# Fitting an antibody to an acyl carrier protein

The target is an acyl carrier protein from Nocardia cyriacigeorgica. Its site combines a largely nonpolar helical surface with nearby charged residues and a phenylalanine. The binder is an antibody Fv.

Target sequence: MRVAQSAPVPAHGRLAGVPEAQRGEIVLDMVRAQAAAVLGHDSGEDIRPDQRFDEIGFDSLGGVEFRNRLSKTTGVQLPSTLLFDHPTPAAVAALVLAKLAPP

Starting design: VH: EVQLVQSGAEVKKPGASVKVSCKASGYNFTIGQISWVRQAPGQRLEWMGYIEALFGFTKYNEKFTGRVTITRDTSASTAYMELSSLRSEDTAVYYCARSSSSEDASSGLALDYWGQGTLVTVSS VL: DIQMTQSPSSLSASVGDRVTITCRASQDIKKYLNWYQQKPGKAPKLLLYYASKLASGVPSRFSGSGSGTDYTLTISSLQPEDFATYFCQQDSRSTRTFGGGTKVEIK

Computed backbone of the complex, before any changes:
């Protein structure tokens, strides 16, 4: 049951108790893990954070699946243009982290 | 409004180093990249490299490998470019420029806002 | 690295003319092609990205097209403020490469 309030909703449980300085790396690992899952890889370790998604092997269907998986995992609403506007795992991670932080 | 404000012009001798700063304001500095681009008089624009602001990942143009270092200080919303072992052909205007820096919309990796430029003159 | 070749290197035109500038990449860049305008003594300004998308505040007389290796910038009716140098730039890899520029001068 999600609370519909103006106040920020607590981040995904993997961020609970994590110091602010370390949250970015955890979000990047989440992004890399979801990209790996879409590509059928065992882990996110093969997903280079600064490489374009279409160089990594994403097509348009993979991009839609990735966005949906990431949105579900993080609880963050992500734009339909996500991978065009933020074309690398690091860029997506920075966006997600910003959306998890209160204004 | 988005602004990128660079440090002032520099005059250097061959063999020295220069460090140019680029202070960003008007947006969330941790989203996106800062690129450095130079332009020698009458020449084309030449991309030197970028830094991803949140994580600090860098990529450099191979032409400058070993001579260019790009860094940032996220608490100051500032990127830096240092070019070492200066030569006369390094005389140019050095620009910083951002990409992928909007939370809701962006131009992908296109360089949508540029600093005013920093003239670096290398002469004996 | 991907080489970017612009043509022409310069052109002379009158206000009201239709101007076409081309840019060729040495490899397929998948529409990851941007256009910039630069006036003397000023930083470049983004005009178009992803081959054809207009940047914020850019007049609709600027348009872009192309795919693969061949790209075109068109100014449908040249205005006095459009006399400048135009650069293409690819970002299809993690690196970026600029074209040599096209100087548009008053005839």

Numbering is sequential along each chain and follows no antibody convention. Every structure and outcome here comes from computing and comparing interfaces, and none is measured.

At the start, heavy-chain CDR-H1 and CDR-H2 cover the helical surface around target A90 and A94, while CDR-H3 reaches target D85 and P87. The light chain meets target R52, D54 and F84. Each candidate is made from the current lead, initially the starting design, and is compared with it.

## The helical surface and the charged edge

The first candidate combines heavy-chain I31E+F55L with light-chain Y32Q+Y49N. Heavy-chain I31 rests on target A94, and heavy-chain F55 covers target G24, L28, A90 and A93. Light-chain Y32 hydrogen-bonds to target R52 and D54, and light-chain Y49 lies against target F84. Predicted binding is greatly reduced, and no reliable pose emerges. Removing three aromatic rings and adding a charge beside a nonpolar surface probably costs packing, but no single replacement can be blamed.

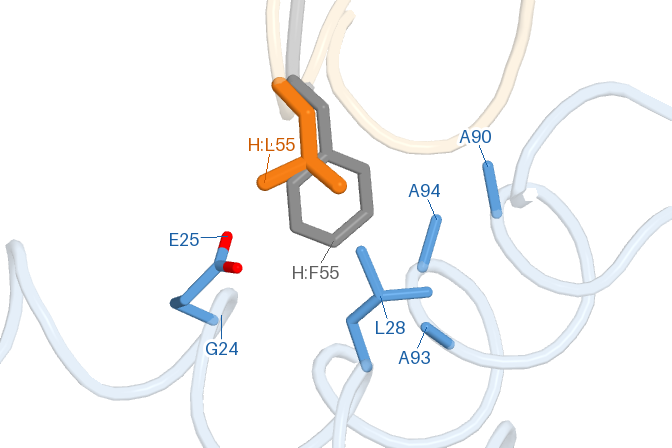
Heavy-chain F55L is laid onto the lead's pose near target G24, L28, A90 and A93, with the old side chain gray, the new one orange and target residues blue. In every panel, a dashed line is a polar contact in that particular model; the description keeps to bonds found in a majority of the models.

Light-chain S92W replaces a CDR-L3 serine that only grazes target R52 and E55. The result is a large reduction in predicted binding. The antibody's placement becomes uncertain, so there are no new contacts to read. Tryptophan's rigid double ring may fit poorly at this charged edge.

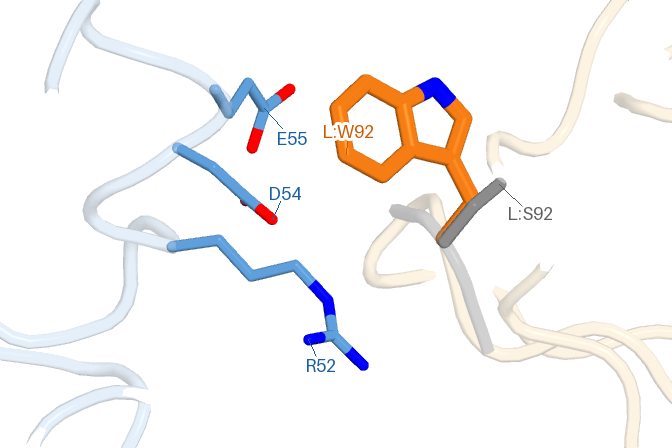
Light-chain S92W is shown with target R52, D54 and E55.

Heavy-chain E103L changes a CDR-H3 glutamate in marginal contact with target H86, L95 and K99. Predicted binding is reduced. The leucine does pack against target L95, and light-chain Y32 gains contact with target F84. However, heavy-chain Y50 loses target D50, and heavy-chain L109 loses target R52. The new nonpolar contact apparently fails to offset these changes or the loss of the charge.

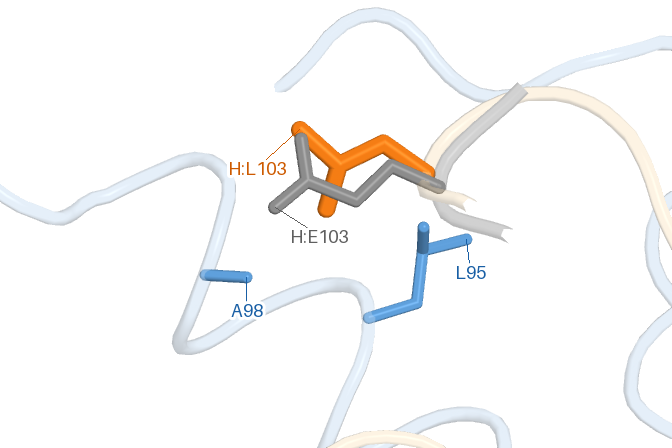
Heavy-chain E103L is shown beside target L95 and A98.

Heavy-chain F55A removes the ring that spans target G24, L28, A90 and A93. This replacement alone sharply reduces predicted binding and leaves no dependable pose. The target's glycine and alanines offer a shallow nonpolar surface that a broad ring can cover, and a methyl group is probably too short to reach it.

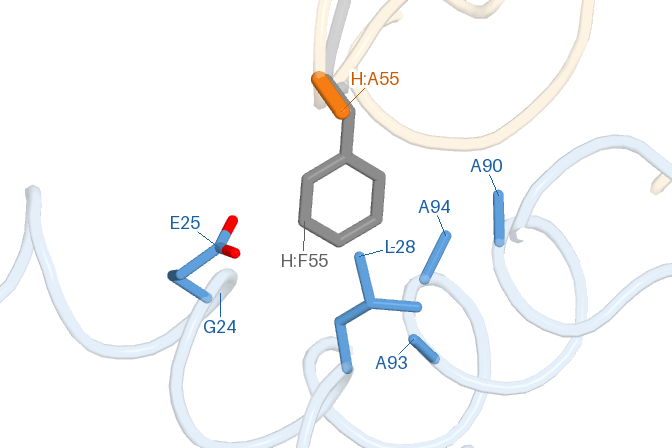
Heavy-chain F55A is overlaid on the lead's pose among target G24, L28, A90, A93 and A94.

## Around target F84 and D85

Light-chain Y49F takes the hydroxyl off a framework tyrosine lying against target F84. Predicted binding is essentially unchanged, and the starting design remains the current lead. The phenylalanine keeps the contact, which suggests that the hydroxyl adds little. Elsewhere, heavy-chain I31 gains target L95, while heavy-chain Y50 and L109 lose target D50 and R52, respectively.

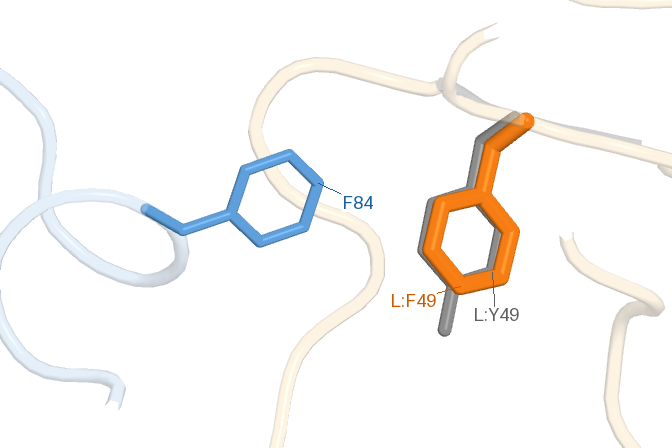
Light-chain Y49F is shown next to target F84.

Heavy-chain G108S adds a side chain where glycine lightly brushes target F84 and D85. The candidate has reduced predicted binding. Yet the serine hydrogen-bonds to the backbone of target D85 and packs against target D85 and P87, and only the packing of heavy-chain Y50 on target D50 is lost. These contacts do not explain the result, though the loop may need glycine's backbone freedom.

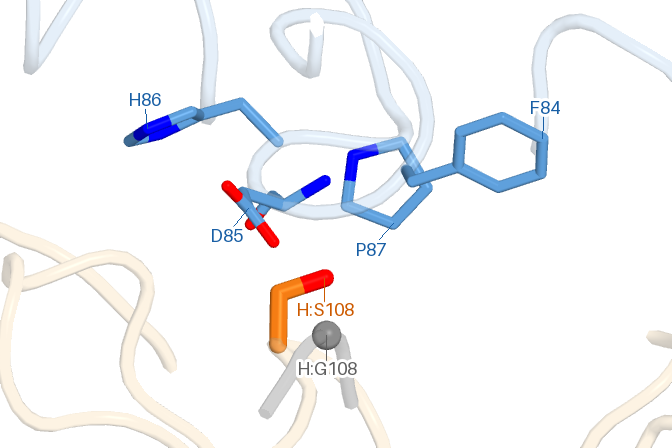
Heavy-chain G108S is shown with target F84, D85, H86 and P87.

Heavy-chain S106P replaces a serine that hydrogen-bonds to the backbone of target D85. Predicted binding is improved, and this candidate becomes the current lead. The proline itself scarcely reaches target D85, but heavy-chain S101 now hydrogen-bonds to that aspartate, and heavy-chain I31 gains target L95. Heavy-chain Y50 and E52 give up their hold on target D50 and A90, respectively. Proline restricts the backbone, so the benefit may come from reshaping CDR-H3.

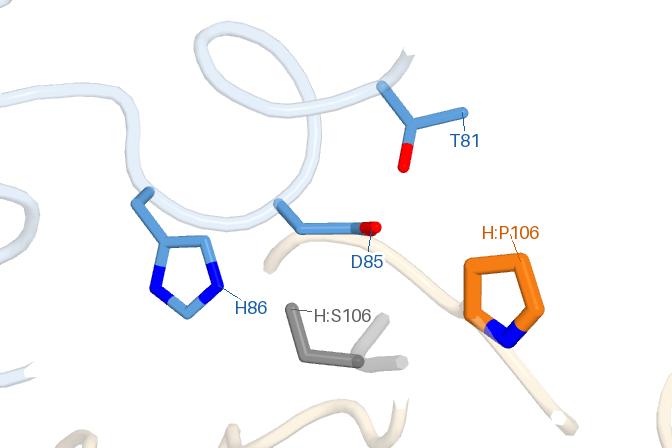
Heavy-chain S106P is shown near target T81, D85 and H86.

## The heavy-chain loops along the target helix

The next candidate joins heavy-chain L54F+S100G+P106S with light-chain S92Y. Heavy-chain L54 sits against target A94 and L97, heavy-chain S100 has no consistent contact, and heavy-chain P106 skims target D85. Light-chain S92 just reaches target R52. Together the replacements improve predicted binding, and all are carried forward, including the return to serine at heavy-chain 106.

Heavy-chain F54 keeps the leucine's contacts and extends to target G24, plausibly covering the shallow surface more fully. Heavy-chain G100 lies at the fringe of target D85 and H86. Heavy-chain S106 touches target T81 and hydrogen-bonds to target D85, which gains a bond from the backbone of heavy-chain S107 and loses the one from heavy-chain S101. Light-chain Y92 has no steady partner, but the backbone of neighboring R93 now bonds to target R52. Better coverage and rearranged loops may both help, but their contributions cannot be separated.

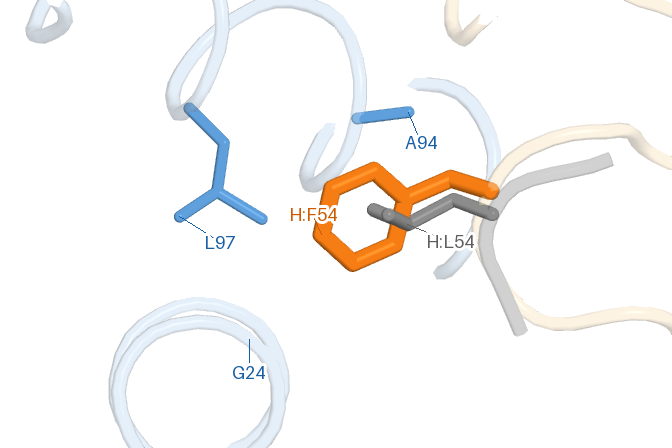
Heavy-chain L54F is shown with target G24, A94 and L97.

Heavy-chain I31G removes a CDR-H1 side chain that now rests on target A98. Predicted binding is strongly reduced, with no trustworthy pose. The isoleucine probably supplies nonpolar bulk against the helix, and glycine may also loosen the loop.

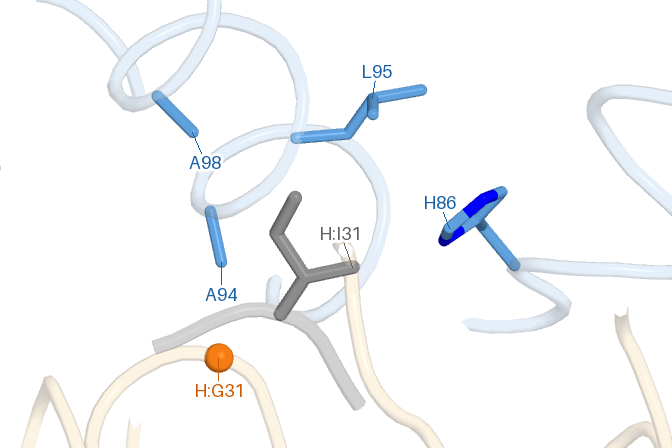
Heavy-chain I31G is shown near target H86, A94, L95 and A98.

Heavy-chain F54L+G100S+S106F+S107G alters two loops. In the current lead, heavy-chain F54 covers target G24, A94 and L97, and heavy-chain G100 grazes target D85 and H86. Both serines bond to target D85, and heavy-chain S106 also touches target T81. A large reduction in predicted binding follows, and the pose is unresolved. The first two replacements restore residues found in earlier, well-placed designs, so suspicion falls on the changes to the serines, although neither is isolated.

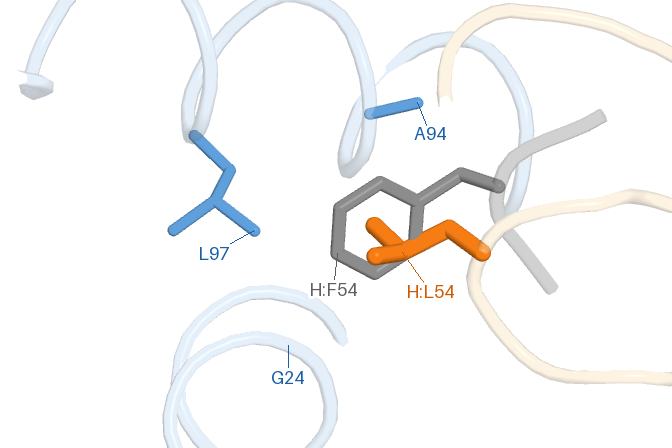
Heavy-chain F54L is shown against target G24, A94 and L97.

Another candidate pairs heavy-chain I31L+F54L with light-chain Y32M+R93K. Heavy-chain I31 meets target A98, and heavy-chain F54 meets target G24, A94 and L97. Light-chain Y32 now lies against target F84, while the backbone of light-chain R93 bonds to target R52. Predicted binding is greatly reduced.

The pose shifts, and both new leucines settle on target A94. Light-chain M32 contacts target R52 and D54, light-chain K93 forms a salt bridge with target E55, and heavy-chain Y50 regains target D50. Meanwhile, heavy-chain S106 and S107 lose their bonds to target D85. The gains at the charged edge seem a poor trade for those bonds and the aromatic packing.

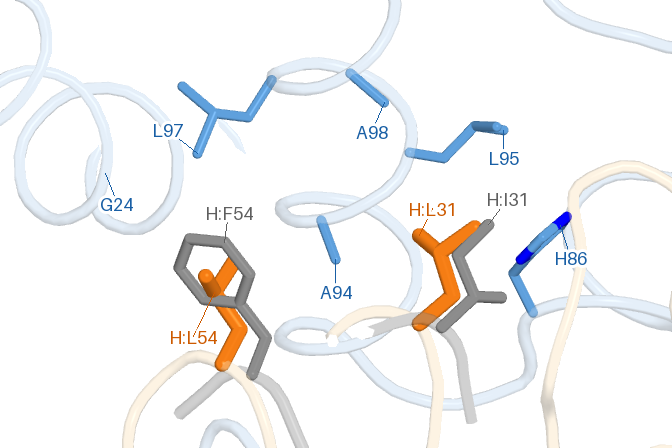
Heavy-chain I31L+F54L is shown with target G24, A94, L95, L97 and A98.

## CDR-H3 and the neighboring light chain

Heavy-chain S106Y changes only the serine that touches target T81 and bonds to target D85. It reduces predicted binding by a wide margin, and the complex has no reliable arrangement. Both serine and proline have served here in a lead, so tyrosine's bulk is a likelier cause than the loss of serine's hydrogen bond alone.

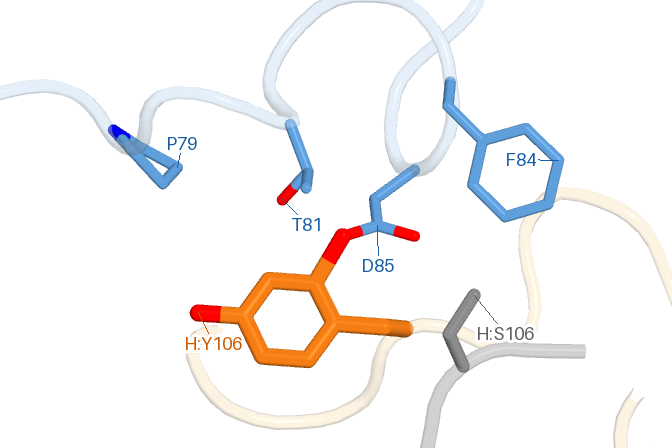
Heavy-chain S106Y is shown among target P79, T81, F84 and D85.

Heavy-chain S106V comes together with light-chain Y50M+R93Y+S94V. The heavy-chain serine contacts target T81 and D85, and light-chain Y50 leans on target F84. Light-chain R93 bonds through its backbone to target R52, which light-chain S94 only brushes. Predicted binding is much reduced, leaving the placement uncertain. Losing a ring beside target F84 or crowding CDR-H3 with a branched side chain could contribute, as could the changes to CDR-L3.

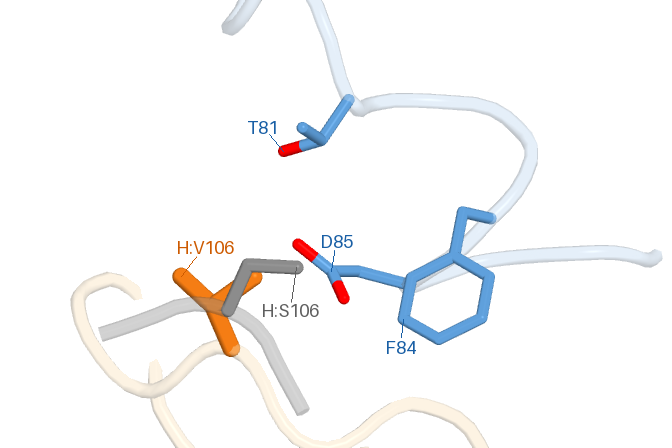
Heavy-chain S106V is shown with target T81, F84 and D85.

Heavy-chain S107Y+G108V is combined with light-chain Y32I+Y50E. Both heavy-chain residues bond to target D85 through their backbones, and both light-chain tyrosines pack against target F84. The reduction in predicted binding is large, and no clear pose forms. Larger side chains may distort the loop that presents those backbone groups, and glutamate is a poor partner for a nonpolar ring. The candidate cannot distinguish these explanations.

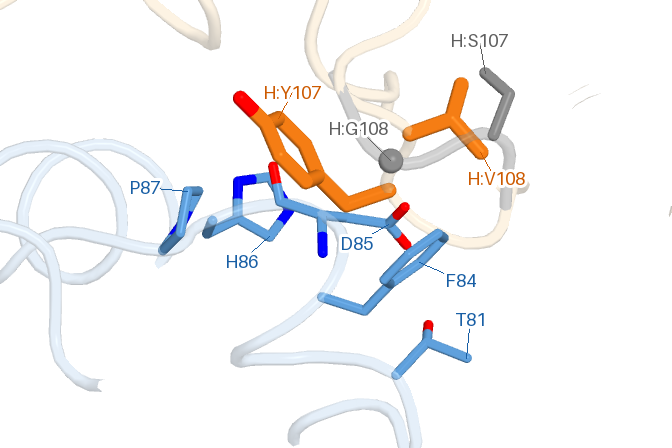
Heavy-chain S107Y+G108V is laid onto the lead's pose near target T81, F84, D85, H86 and P87.

## Around target A90 and A94

Heavy-chain I31L+E52L+F55L+G100T involves all three heavy-chain loops. Heavy-chain I31 rests on target A98, and heavy-chain F55 covers target G24, L28, A90, A93 and A94. Heavy-chain E52 lightly touches target A90 and A94, as heavy-chain G100 does target D85 and H86. Predicted binding is sharply reduced, without a dependable pose. Loss of the ring at heavy-chain 55 is a plausible cause, given the earlier alanine result, but the other replacements may share the blame.

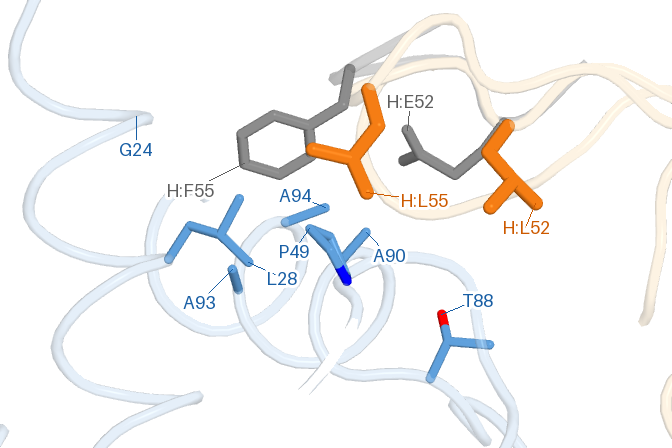
Heavy-chain E52L+F55L is overlaid on the lead's pose with target G24, L28, P49, A90, A93 and A94.

## The whole interface

The best design overall carries heavy-chain L54F+S100G and light-chain S92Y. Its predicted binding is greatly improved over the start, and its interface is modelled with confidence.

Final design: VH: EVQLVQSGAEVKKPGASVKVSCKASGYNFTIGQISWVRQAPGQRLEWMGYIEAFFGFTKYNEKFTGRVTITRDTSASTAYMELSSLRSEDTAVYYCARSGSSEDASSGLALDYWGQGTLVTVSS VL: DIQMTQSPSSLSASVGDRVTITCRASQDIKKYLNWYQQKPGKAPKLLLYYASKLASGVPSRFSGSGSGTDYTLTISSLQPEDFATYFCQQDYRSTRTFGGGTKVEIK

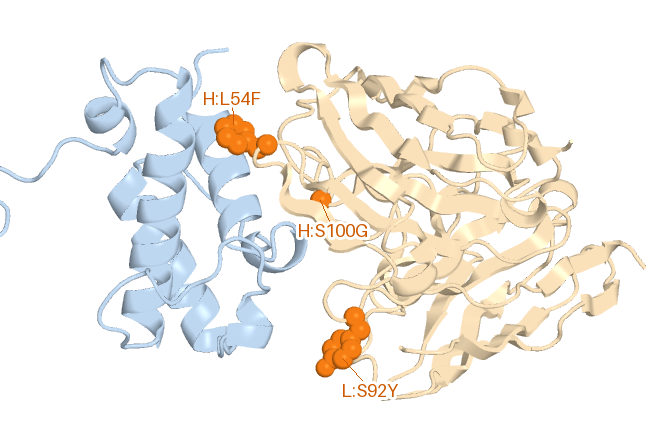
The final complex is shown with the target pale blue, the binder pale orange and the side chains that differ from the start as orange spheres.

The predictions favor broad nonpolar coverage of the target's helical surface, with phenylalanines at heavy-chain 54, 55 and 57 and isoleucine at heavy-chain 31. Single replacements support heavy-chain F55 and I31. The case for heavy-chain F54 rests on combined replacements, and that for heavy-chain F57 on contacts alone.

At target D85, they favor a compact CDR-H3, with heavy-chain S106, S107 and G108 offering side-chain or backbone hydrogen bonds and heavy-chain L109 resting on target P87. Proline also suits heavy-chain 106 in the starting background. Around target F84, they favor aromatic rings at light-chain 32, 49 and 50, although only position 49 is tested alone, where phenylalanine matches tyrosine.

The predictions argue against stripping the side chains from heavy-chain 31 or 55, placing a large ring at heavy-chain 106, enlarging heavy-chain G108, or putting leucine at heavy-chain 103 or tryptophan at light-chain 92. They also disfavor gaining contacts with target D50 and E55 at the expense of the helical surface and target D85.